Side-chain chemistry of a minibinder for NADH dehydrogenase assembly factor 3

A binder at this site must cover nonpolar side chains while accommodating the charged groups around them. The target, NADH dehydrogenase [ubiquinone] 1 alpha subcomplex assembly factor 3 from Roseobacteraceae, presents valine, leucine, methionine and phenylalanine on neighbouring helical and strand surfaces, bordered by acidic residues and arginines. Burying the first group is generally favorable, whereas burying the second without a partner is costly.

Target sequence: MAREGQTMIGQGMQLNEVTFSEARPVDGYGPGFFRVGGVLHNGALLVTATRLSSWGGYEDSASLIALVGTVDVVFIGTGSEIAHIPTALRQKLEEAGLGVEVMNSPAACRTYNVLLSEGRRIALAVLPV

Starting design, 86 residues: MRERILKFFEEVKKALDPLKKKVSKRQKKFYDHMRKTLDDYYKRFKELLNDPNATDESFRKLLRNLQNEAYAFFRIIAWLPKKDKQ

Predicted structure:
Amino acid sequence: MAREGQTMIGQGMQLNEVTFSEARPVDGYGPGFFRVGGVLHNGALLVTATRLSSWGGYEDSASLIALVGTVDVVFIGTGSEIAHIPTALRQKLEEAGLGVEVMNSPAACRTYNVLLSEGRRIALAVLPV
Amino acid sequence: MRERILKFFEEVKKALDPLKKKVSKRQKKFYDHMRKTLDDYYKRFKELLNDPNATDESFRKLLRNLQNEAYAFFRIIAWLPKKDKQ
């Protein structure tokens, strides 16, 4: 369902955020984009069972910190290849009580989908390939 | 590098085999995912062995990604059983 952006007119502050009535897997990706629940999204994403929004990448710790209490672990997808994330980002998230798992983005998406299907409390913060 | 990759496949398999009967019903999909992931990496490894464009770096990247996913699996599986009463 292509219900992003303009279909959220009544909500004002959520123009770039999509909410889900049912959890949606990441079902595809390619250079610069992801497909979530059949809908294409450009750029880095932050996804949970109930929401999808743009993610500001490694400098956007605030969006991830806001998930404290709603998820237990954040999977960080580093793009086409596994890479280290900034130590300060990992420390900030872990000090706030979030588990952090770092993978290349394809692996993060696949792992996220499996744990999502088990009803686990997780988030995916993923850079495009 | 090929011998190192094969040895790591065997190490992961040896760690996974005893878990088959120990994982709870709520962990089974994740366990099965790791078994499939290992199989998929093995298929990619075989493809690299036959790829005339493959380089030493191609194999190093495969091993690095495989190691990362395997170590993450064992970290995650250790805490998952504690979540069935949240």
């Amino acid at each position: 369902m292509a219900r992003e952006g303009q279909t959220m007119i009544g909500q004002g502050m959520q123009l770039n955020e999509v909410t889900f009535s049912e959890a949606r897997p990441v079902d595809g990706y390619g250079p610069g984009f992801f497909r979530v629940g059949g809908v294409l999204h450009n750029g880095a994403l932050l996804v949970t069972a109930t929401r999808l929004s743009s993610w500001g990448g490694y400098e956007d710790s605030a969006s991830l910190i806001a998930l404290v209490g709603t998820v237990d672990v954040v999977f960080i997808g580093t793009g086409s290849e596994i890479a280290h994330i900034p130590t300060a980002l990992r420390q900030k998230l872990e000090e706030a009580g979030l588990g952090v798992e770092v993978m290349n983005s394809p692996a993060a998406c696949r792992t996220y989908n499996v744990l999502l299907s088990e009803g686990r409390r997780i988030a995916l913060a993923v850079l495009p390939v | 590098m090929r011998e190192r990759i094969l040895k790591f496949f065997e190490e992961v398999k040896k760690a996974l085999d005893p878990l088959k009967k120990k994982v709870s019903k709520r962990q089974k999909k994740f366990y099965d995912h790791m078994r499939k992931t290992l199989d998929d990496y093995y298929k990619r490894f075989k493809e690299l062995l036959n790829d005339p464009n493959a380089t030493d770096e191609s194999f190093r990247k495969l091993l690095r990604n495989l190691q990362n996913e395997a170590y993450a699996f064992f970290r995650i599986i250790a805490w998952l059983p504690k979540k069935d009463k949240q």

All structures and outcomes here come from computational prediction, and none is measured in an assay. Each candidate is made from, and compared with, the working design, meaning the best so far. Changed residues always belong to the binder, and the partners they touch belong to the target.

1. Three changes come together: Phe30 to Val, Ala72 to Tyr and Arg75 to His. Phe30, in the second helix, packs against target Val114 and Leu115. In the third helix, Ala72 grazes Glu101 and Met103, and Arg75 forms a salt bridge with Glu101. With these changes in place, the binder is predicted to underperform the working design by far. No reliable pose emerges, so crowding by tyrosine and loss of the salt bridge are only possible explanations.

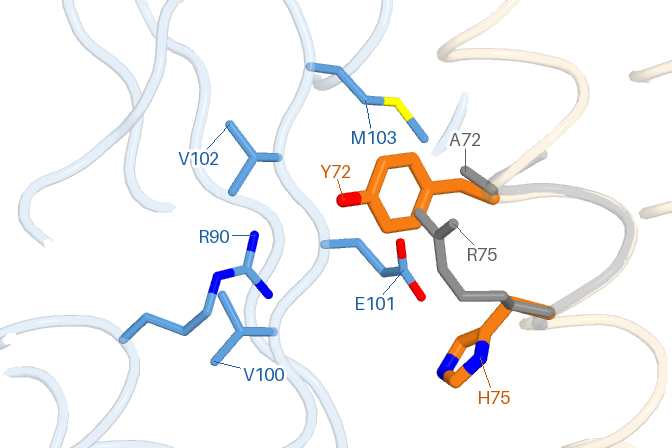
Ala72 to Tyr and Arg75 to His, overlaid on the earlier pose near target Glu101 and Met103, with old side chains gray, new ones orange and target residues blue. Here and below, any dashes link polar atoms that lie close in one sampled model; the text goes by what most predictions agree on, which may be fewer bonds.

2. Phe30 to Leu is tried alone, replacing the ring that lies on target Val114 and Leu115 at a position whose backbone hydrogen-bonds to Glu118. The change is predicted to reduce affinity sharply, and the binder cannot be placed with confidence. The starting interface may depend on the ring's larger surface.

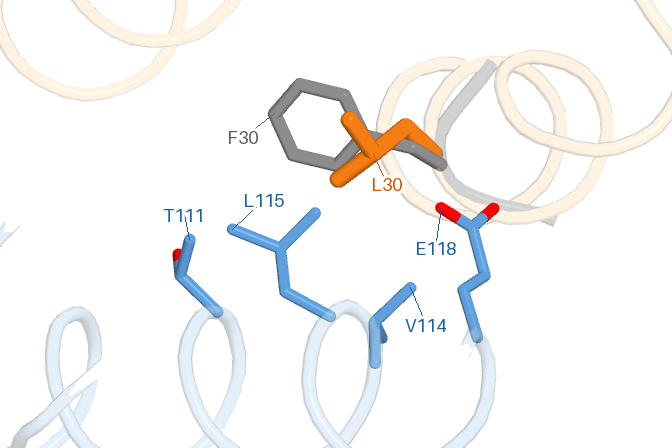
Phe30 to Leu, overlaid on the earlier pose beside target Val114, Leu115 and Glu118.

3. This candidate combines Arg26 to Lys, Lys28 to Asn and Ile76 to Met. Arg26, in a loop, makes a backbone hydrogen bond to target Arg120, Lys28 only brushes Glu118, and Ile76 packs against Phe75 and Glu101. The computed outcome is a large loss. The pose shifts, Met76 settles on target Thr111, Val114 and Leu115, and positions 26 and 28 have no stable partner. Binder Lys29 also leaves Glu118, suggesting that the new arrangement costs the second helix some of its hold.

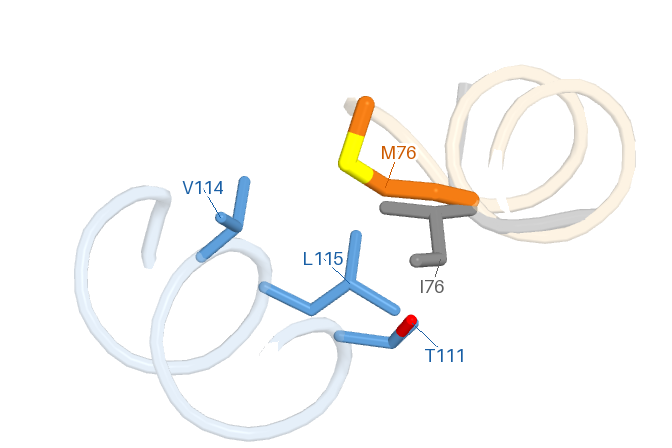
Ile76 to Met beside target Thr111, Val114 and Leu115, with the old binder overlaid on the new pose.

4. Arg26 to Glu, Phe30 to Trp and Leu80 to Phe alter two neighbours of target Arg120 (positions 26 and 80) and the ring on Val114 and Leu115. Predicted binding suffers severely. Trp30 packs on target Thr111 and Val114, Phe80 on Leu115, and Glu26 scarcely reaches Glu118. Neither position 30 nor binder Lys29 retains its backbone hydrogen bond to Glu118, so the bulkier indole may displace this segment, although no change is isolated.

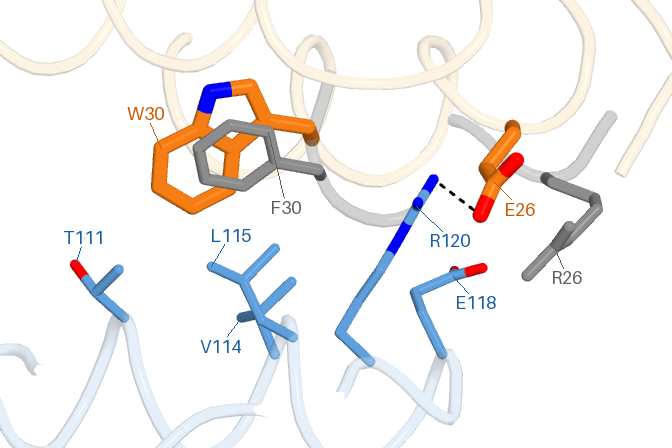
Phe30 to Trp and Arg26 to Glu near target Thr111, Val114, Glu118 and Arg120.

5. Asn65 to Asp is paired with Ile76 to Val. Asn65 hydrogen-bonds to target Asn104, while Ile76 rests on Phe75 and Glu101. Predicted affinity stands far below that of the working design, and the pose is uncertain. Aspartate lacks the amide's hydrogen-bond donor and valine is one carbon shorter than isoleucine, so either could be responsible.

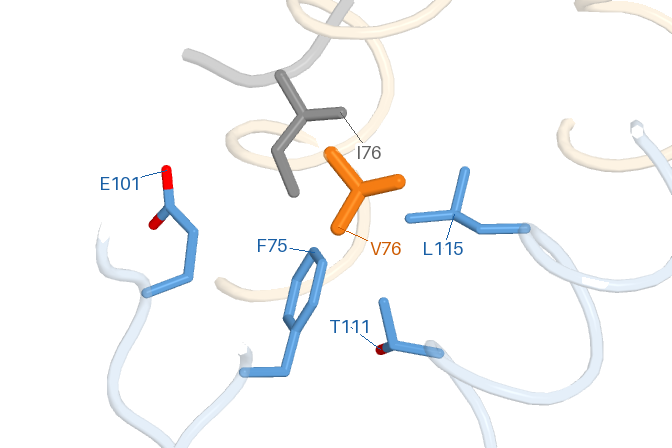
Ile76 to Val beside target Phe75, Glu101, Thr111 and Leu115.

6. Ile76 to Val, at the contact with target Phe75 and Glu101, now accompanies Ala15 to Gly and Tyr41 to Phe, in the first and second helices, neither of which steadily touches the target. Following these changes, the target is expected to be bound far worse, again without a dependable pose. The shared valine is a suspect, but glycine could also loosen the binder's fold.

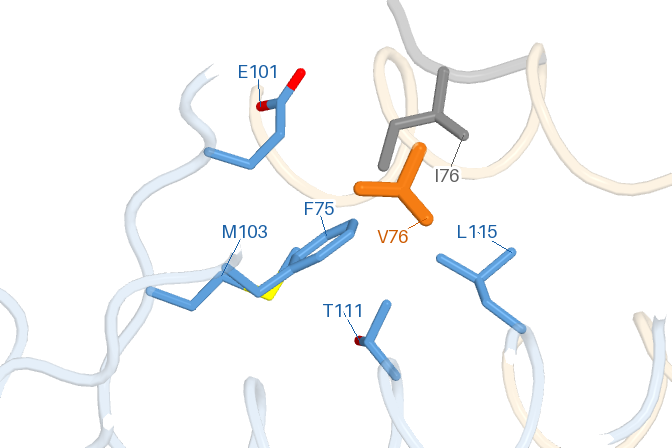
Ile76 to Val among target Phe75, Glu101, Met103, Thr111 and Leu115.

7. Glu69 to His and Ala72 to Arg fall one helical turn apart. Glu69 packs on target Ala107 and pairs with Arg110, while Ala72 lightly meets Glu101 and Met103. In prediction, the binder falls far short of the working design and finds no well-defined placement. Removing a charge partner while introducing a long cation in place of a methyl group plausibly disrupts the fit.

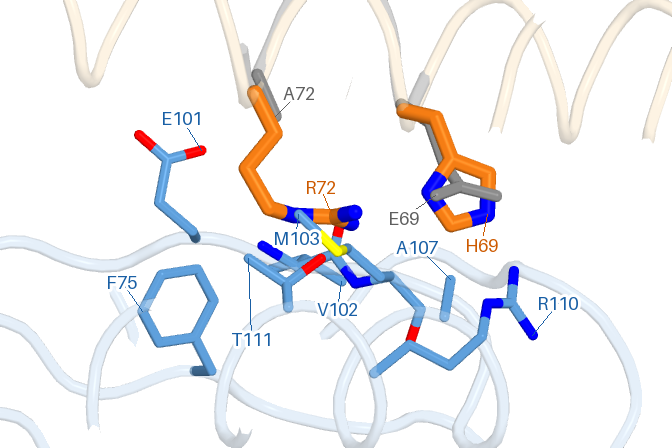
Glu69 to His and Ala72 to Arg, overlaid on the earlier pose near target Glu101, Met103, Ala107 and Arg110.

8. Lys61 to Glu and Arg64 to Tyr replace third-helix residues that lie against target loop residues Glu81 and Ile82, respectively. Together they are predicted to lower affinity greatly. Tyr64 still packs on Ile82 and adds a hydrogen bond to target His84, but Glu61 brings negative charge close to Glu81, and binder Asn68 loses its hydrogen bond to the Val102 backbone. Repulsion and that lost bond probably outweigh the addition.

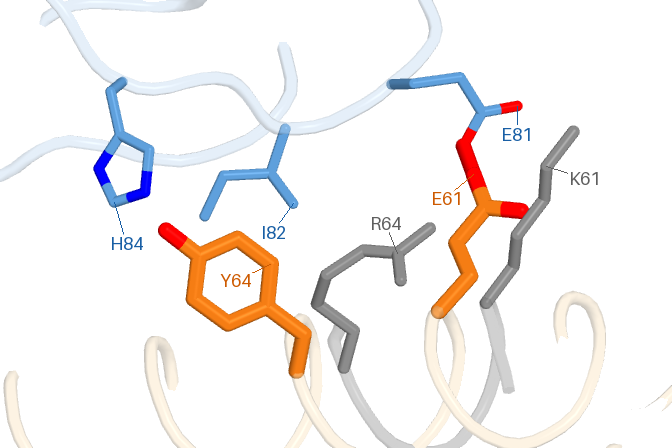
Arg64 to Tyr and Lys61 to Glu beside target Glu81, Ile82 and His84.

9. Arg26 to Ser shortens the loop residue whose backbone bonds to target Arg120 and whose positive charge sits near that same arginine. The predicted outcome is a clear loss. Ser26 keeps the hydrogen bond and removes the like-charge pairing, and new contacts appear elsewhere, including binder Lys29 with target Ser117. The contacts do not explain the decline.

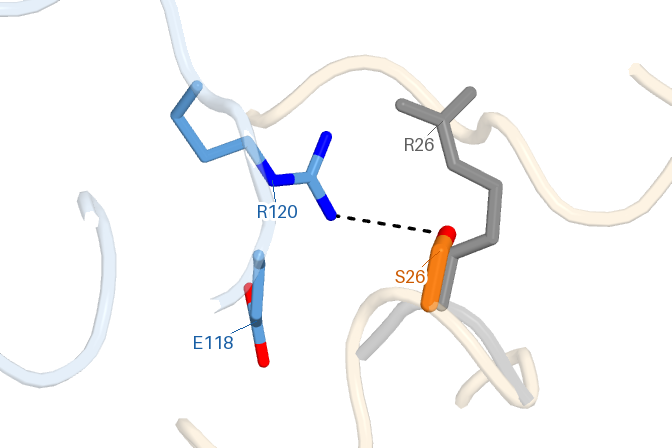
Arg26 to Ser near target Glu118 and Arg120.

10. Lys29 to Thr and Glu69 to Phe replace a residue that packs and hydrogen-bonds against target Glu118 and the acid that meets Ala107 and Arg110. Modelled binding deteriorates sharply. Thr29 hydrogen-bonds to Glu118 and Phe69 packs on Ala107, but the Arg110 salt bridge is gone, as is the bond from binder Arg26 to Arg120. New hydrogen bonds from binder His33 and Asn65 apparently cannot compensate.

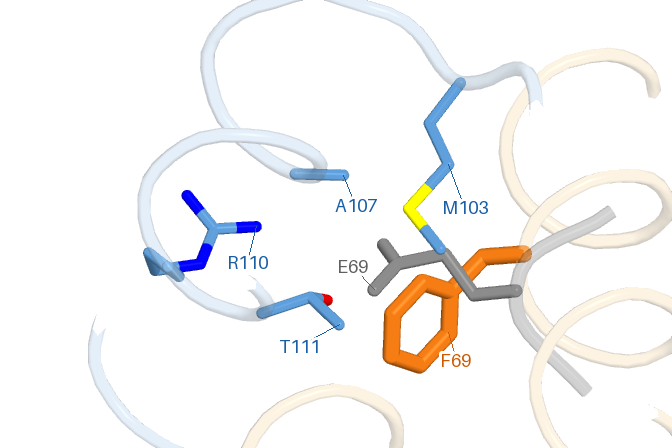
Glu69 to Phe among target Met103, Ala107, Arg110 and Thr111.

11. Arg26 to Lys, Tyr71 to Gly and Leu80 to Phe are combined. Arg26 and Leu80 both meet target Arg120, whereas Tyr71 has no lasting target contact. Predicted affinity stands above that of the working design, and all three changes are carried forward. Lys26 packs on Arg120, and Phe80 spreads across target Asp72, Val73 and Arg120. Binder Phe73 also reaches Met103, and Ile76 reaches Leu115. Broader packing is a plausible cause, but credit cannot be divided, and Lys26 and Phe80 each appeared in an earlier unfavorable combination.

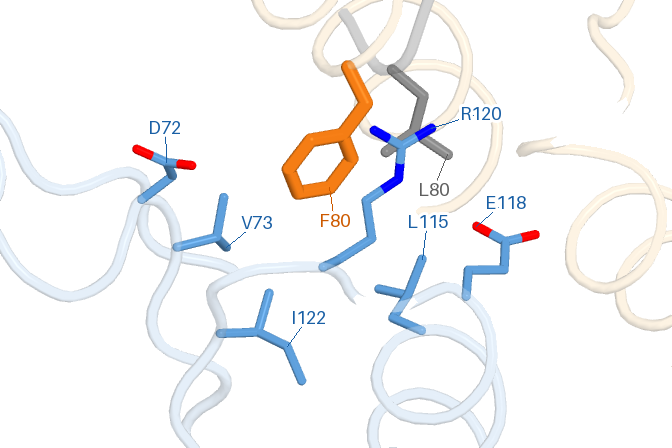
Leu80 to Phe among target Asp72, Val73, Leu115, Arg120 and Ile122.

12. Lys29 to Glu reverses a charge lying against target Glu118, and Glu69 to Tyr replaces the partner of Ala107 and Arg110. The target is then expected to be bound much more weakly, with no trustworthy pose. An acid beside Glu118 may be repelled. Three different replacements of Glu69 have now accompanied large losses, which suggests its salt bridge matters, though each came with another change.

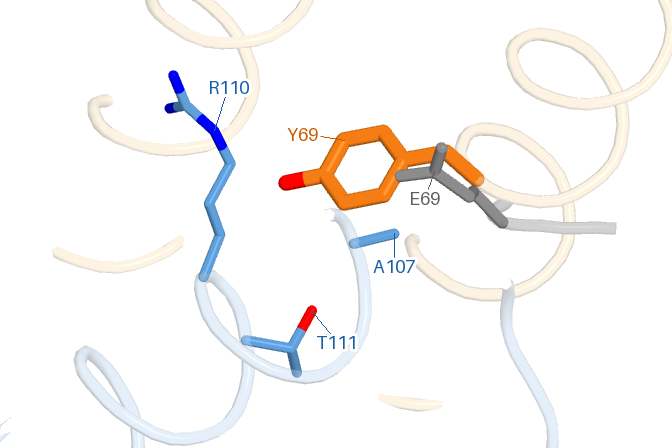
Glu69 to Tyr beside target Ala107, Arg110 and Thr111.

13. Ala72 to Val, made alone, enlarges the side chain that just skims target Glu101 and Met103. With it in place, the binder is predicted to outbind the working design, and the valine is retained. Val72 packs against both residues. Binder Glu69 gains contact with Met103 and Ile76 with target Val73, while binder Phe73 leaves Met103. Two extra methyl groups probably fill a small gap that tyrosine or arginine would overfill.

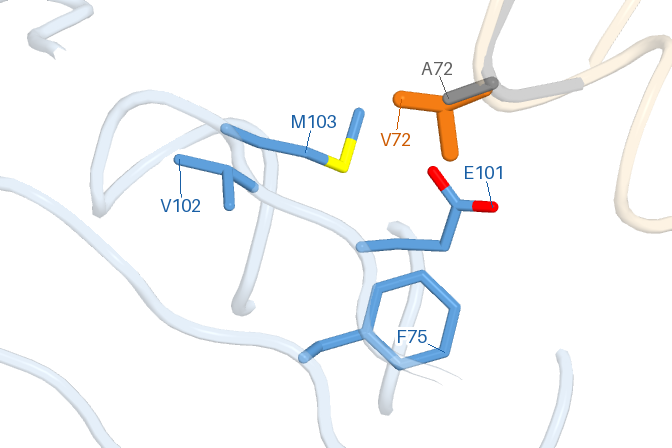
Ala72 to Val beside target Phe75, Glu101, Val102 and Met103.

14. This candidate introduces Lys26 to Arg, Arg75 to Lys and Asp84 to Ala. Lys26 packs on target Arg120, Arg75 pairs with Glu101, and Asp84 forms a salt bridge with Arg120. Affinity is predicted to be roughly preserved, and the working design is unchanged. Lys75 maintains the Glu101 bridge, Arg26 recovers its backbone bond to Arg120, and Ala84 loses contact. The two basic residues seem interchangeable here, although small gains could be masking the lost bridge.

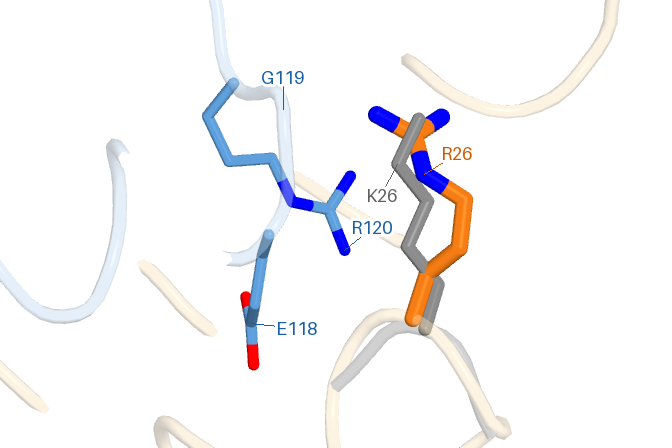
Lys26 to Arg near target Glu118, Gly119 and Arg120.

15. Phe30 to Leu and Trp79 to Phe shrink the residue on target Val114 and Leu115 and the residue on Val73. The computed outcome is a gain, and both changes join the working design. Leu30 preserves the packing and the backbone bond to Glu118, while Phe79 touches target Asp72 as well as Val73. Since leucine alone fared badly in candidate 2, its effect evidently depends on context. Either Phe79 or the changes accepted since then may make the smaller residue acceptable.

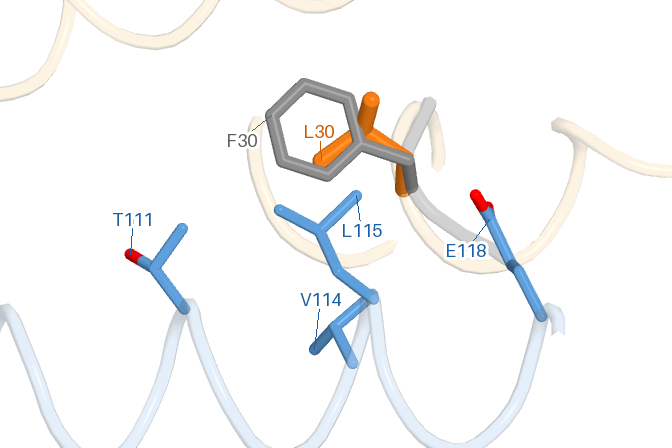
Phe30 to Leu beside target Thr111, Val114, Leu115 and Glu118.

16. Ile76 to Val is now made alone, at a position touching target Phe75, Glu101 and Leu115. Predicted binding is essentially unaffected, and isoleucine stays. Val76 keeps Phe75 and Leu115 but releases Glu101, and binder Lys61 and Arg75 lose some packing. Retaining the nonpolar partners appears sufficient here, so the losses in candidates 5 and 6 may reflect their other changes or the weaker starting interface.

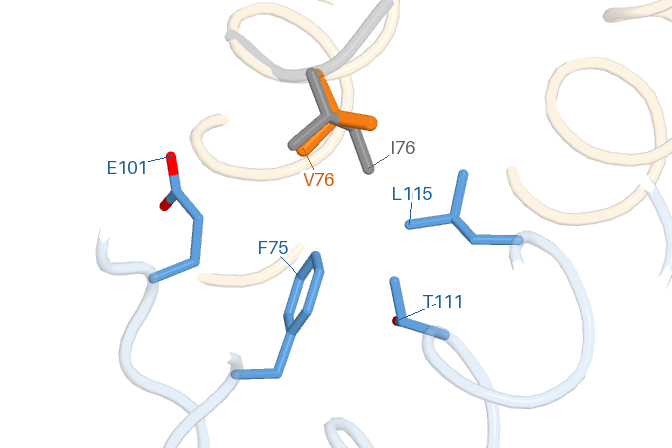
Ile76 to Val near target Phe75, Glu101, Thr111 and Leu115.

17. Arg64 to His, Val72 to Ala and Phe79 to Ile alter the contacts with target Ile82, with Glu101 and Met103, and with Asp72 and Val73, respectively. Predicted affinity drops well below that of the working design, by a large margin. His64 packs on Ile82 and His84, but Ala72 no longer reaches Met103, Ile79 hardly meets Val73, and binder Lys26 leaves Arg120. Thinner packing is the likely cause, consistent with the benefit of valine in candidate 13.

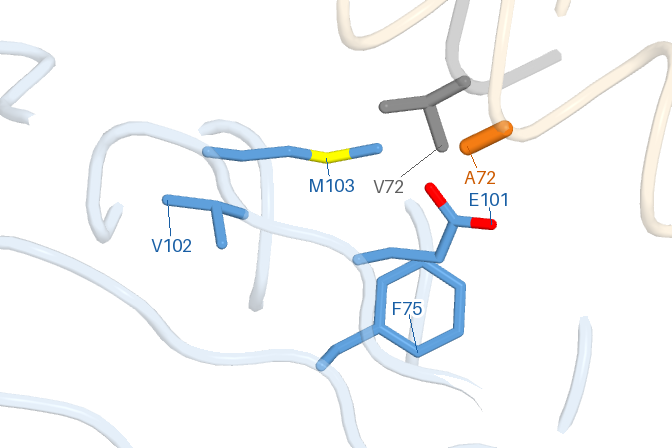
Val72 to Ala beside target Phe75, Glu101, Val102 and Met103.

18. Val72 to Lys and Phe80 to Gln replace the residue on target Glu101 and Met103 and the ring that now covers Leu115, Arg120 and Ile122. Following these changes, the target is expected to be bound far less well, and the placement is unresolved. Polar groups at two largely nonpolar contacts probably pay for shedding water without recovering the packing.

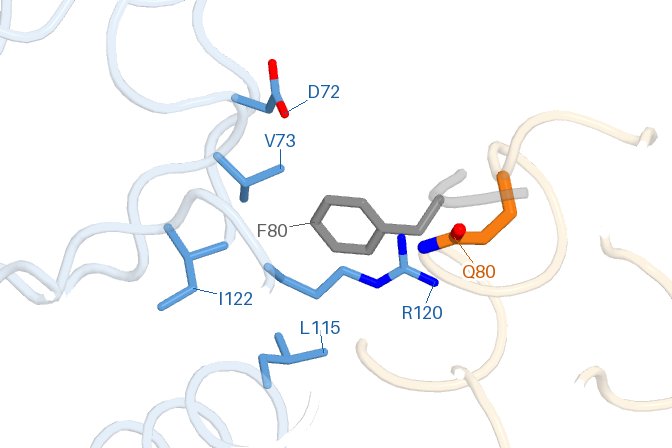
Phe80 to Gln, overlaid on the earlier pose near target Val73, Leu115, Arg120 and Ile122.

The best design overall is candidate 15, which has a confidently modelled interface and is predicted to bind far better than the start. It carries Lys26, Leu30, Gly71, Val72, Phe79 and Phe80 in place of the original residues.

Final sequence: MRERILKFFEEVKKALDPLKKKVSKKQKKLYDHMRKTLDDYYKRFKELLNDPNATDESFRKLLRNLQNEAGVFFRIIAFFPKKDKQ

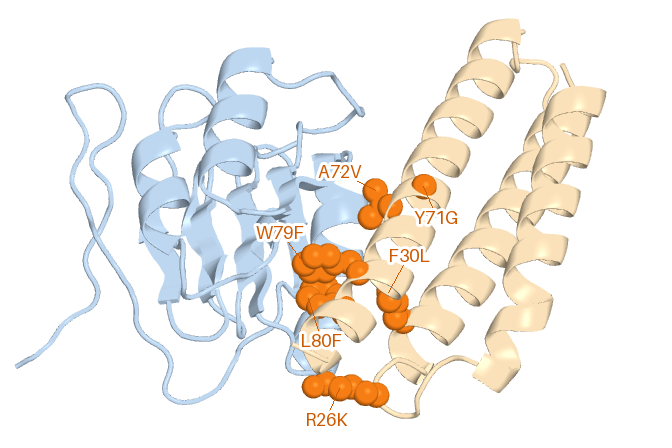
The final complex, with the target pale blue, the binder pale orange and side chains that differ from the start shown as orange spheres.

For this target, the predictions favor close nonpolar packing along the binder's third helix. Position 72 suits a compact valine against target Glu101 and Met103, the only gain traced to a single change. Position 76 accepts isoleucine or, in the improved interface, valine against target Phe75 and Leu115. Phenylalanines at 79 and 80 cover target Val73, Leu115 and Ile122. From the second helix, a nonpolar residue at 30 covers Val114 and Leu115, with leucine serving only in the later context.

Around this core, the predictions favor complementary charges: binder Glu69 against target Arg110, arginine or lysine at 75 against Glu101, and Lys61 beside Glu81. Position 26 does better with a long basic side chain than with serine, despite the nearby target Arg120. Best avoided are bulky or charged residues at 72, a polar residue at 80, acids facing target Glu81 or Glu118, and loss of the acid at 69, although these cautions all rest on combined changes.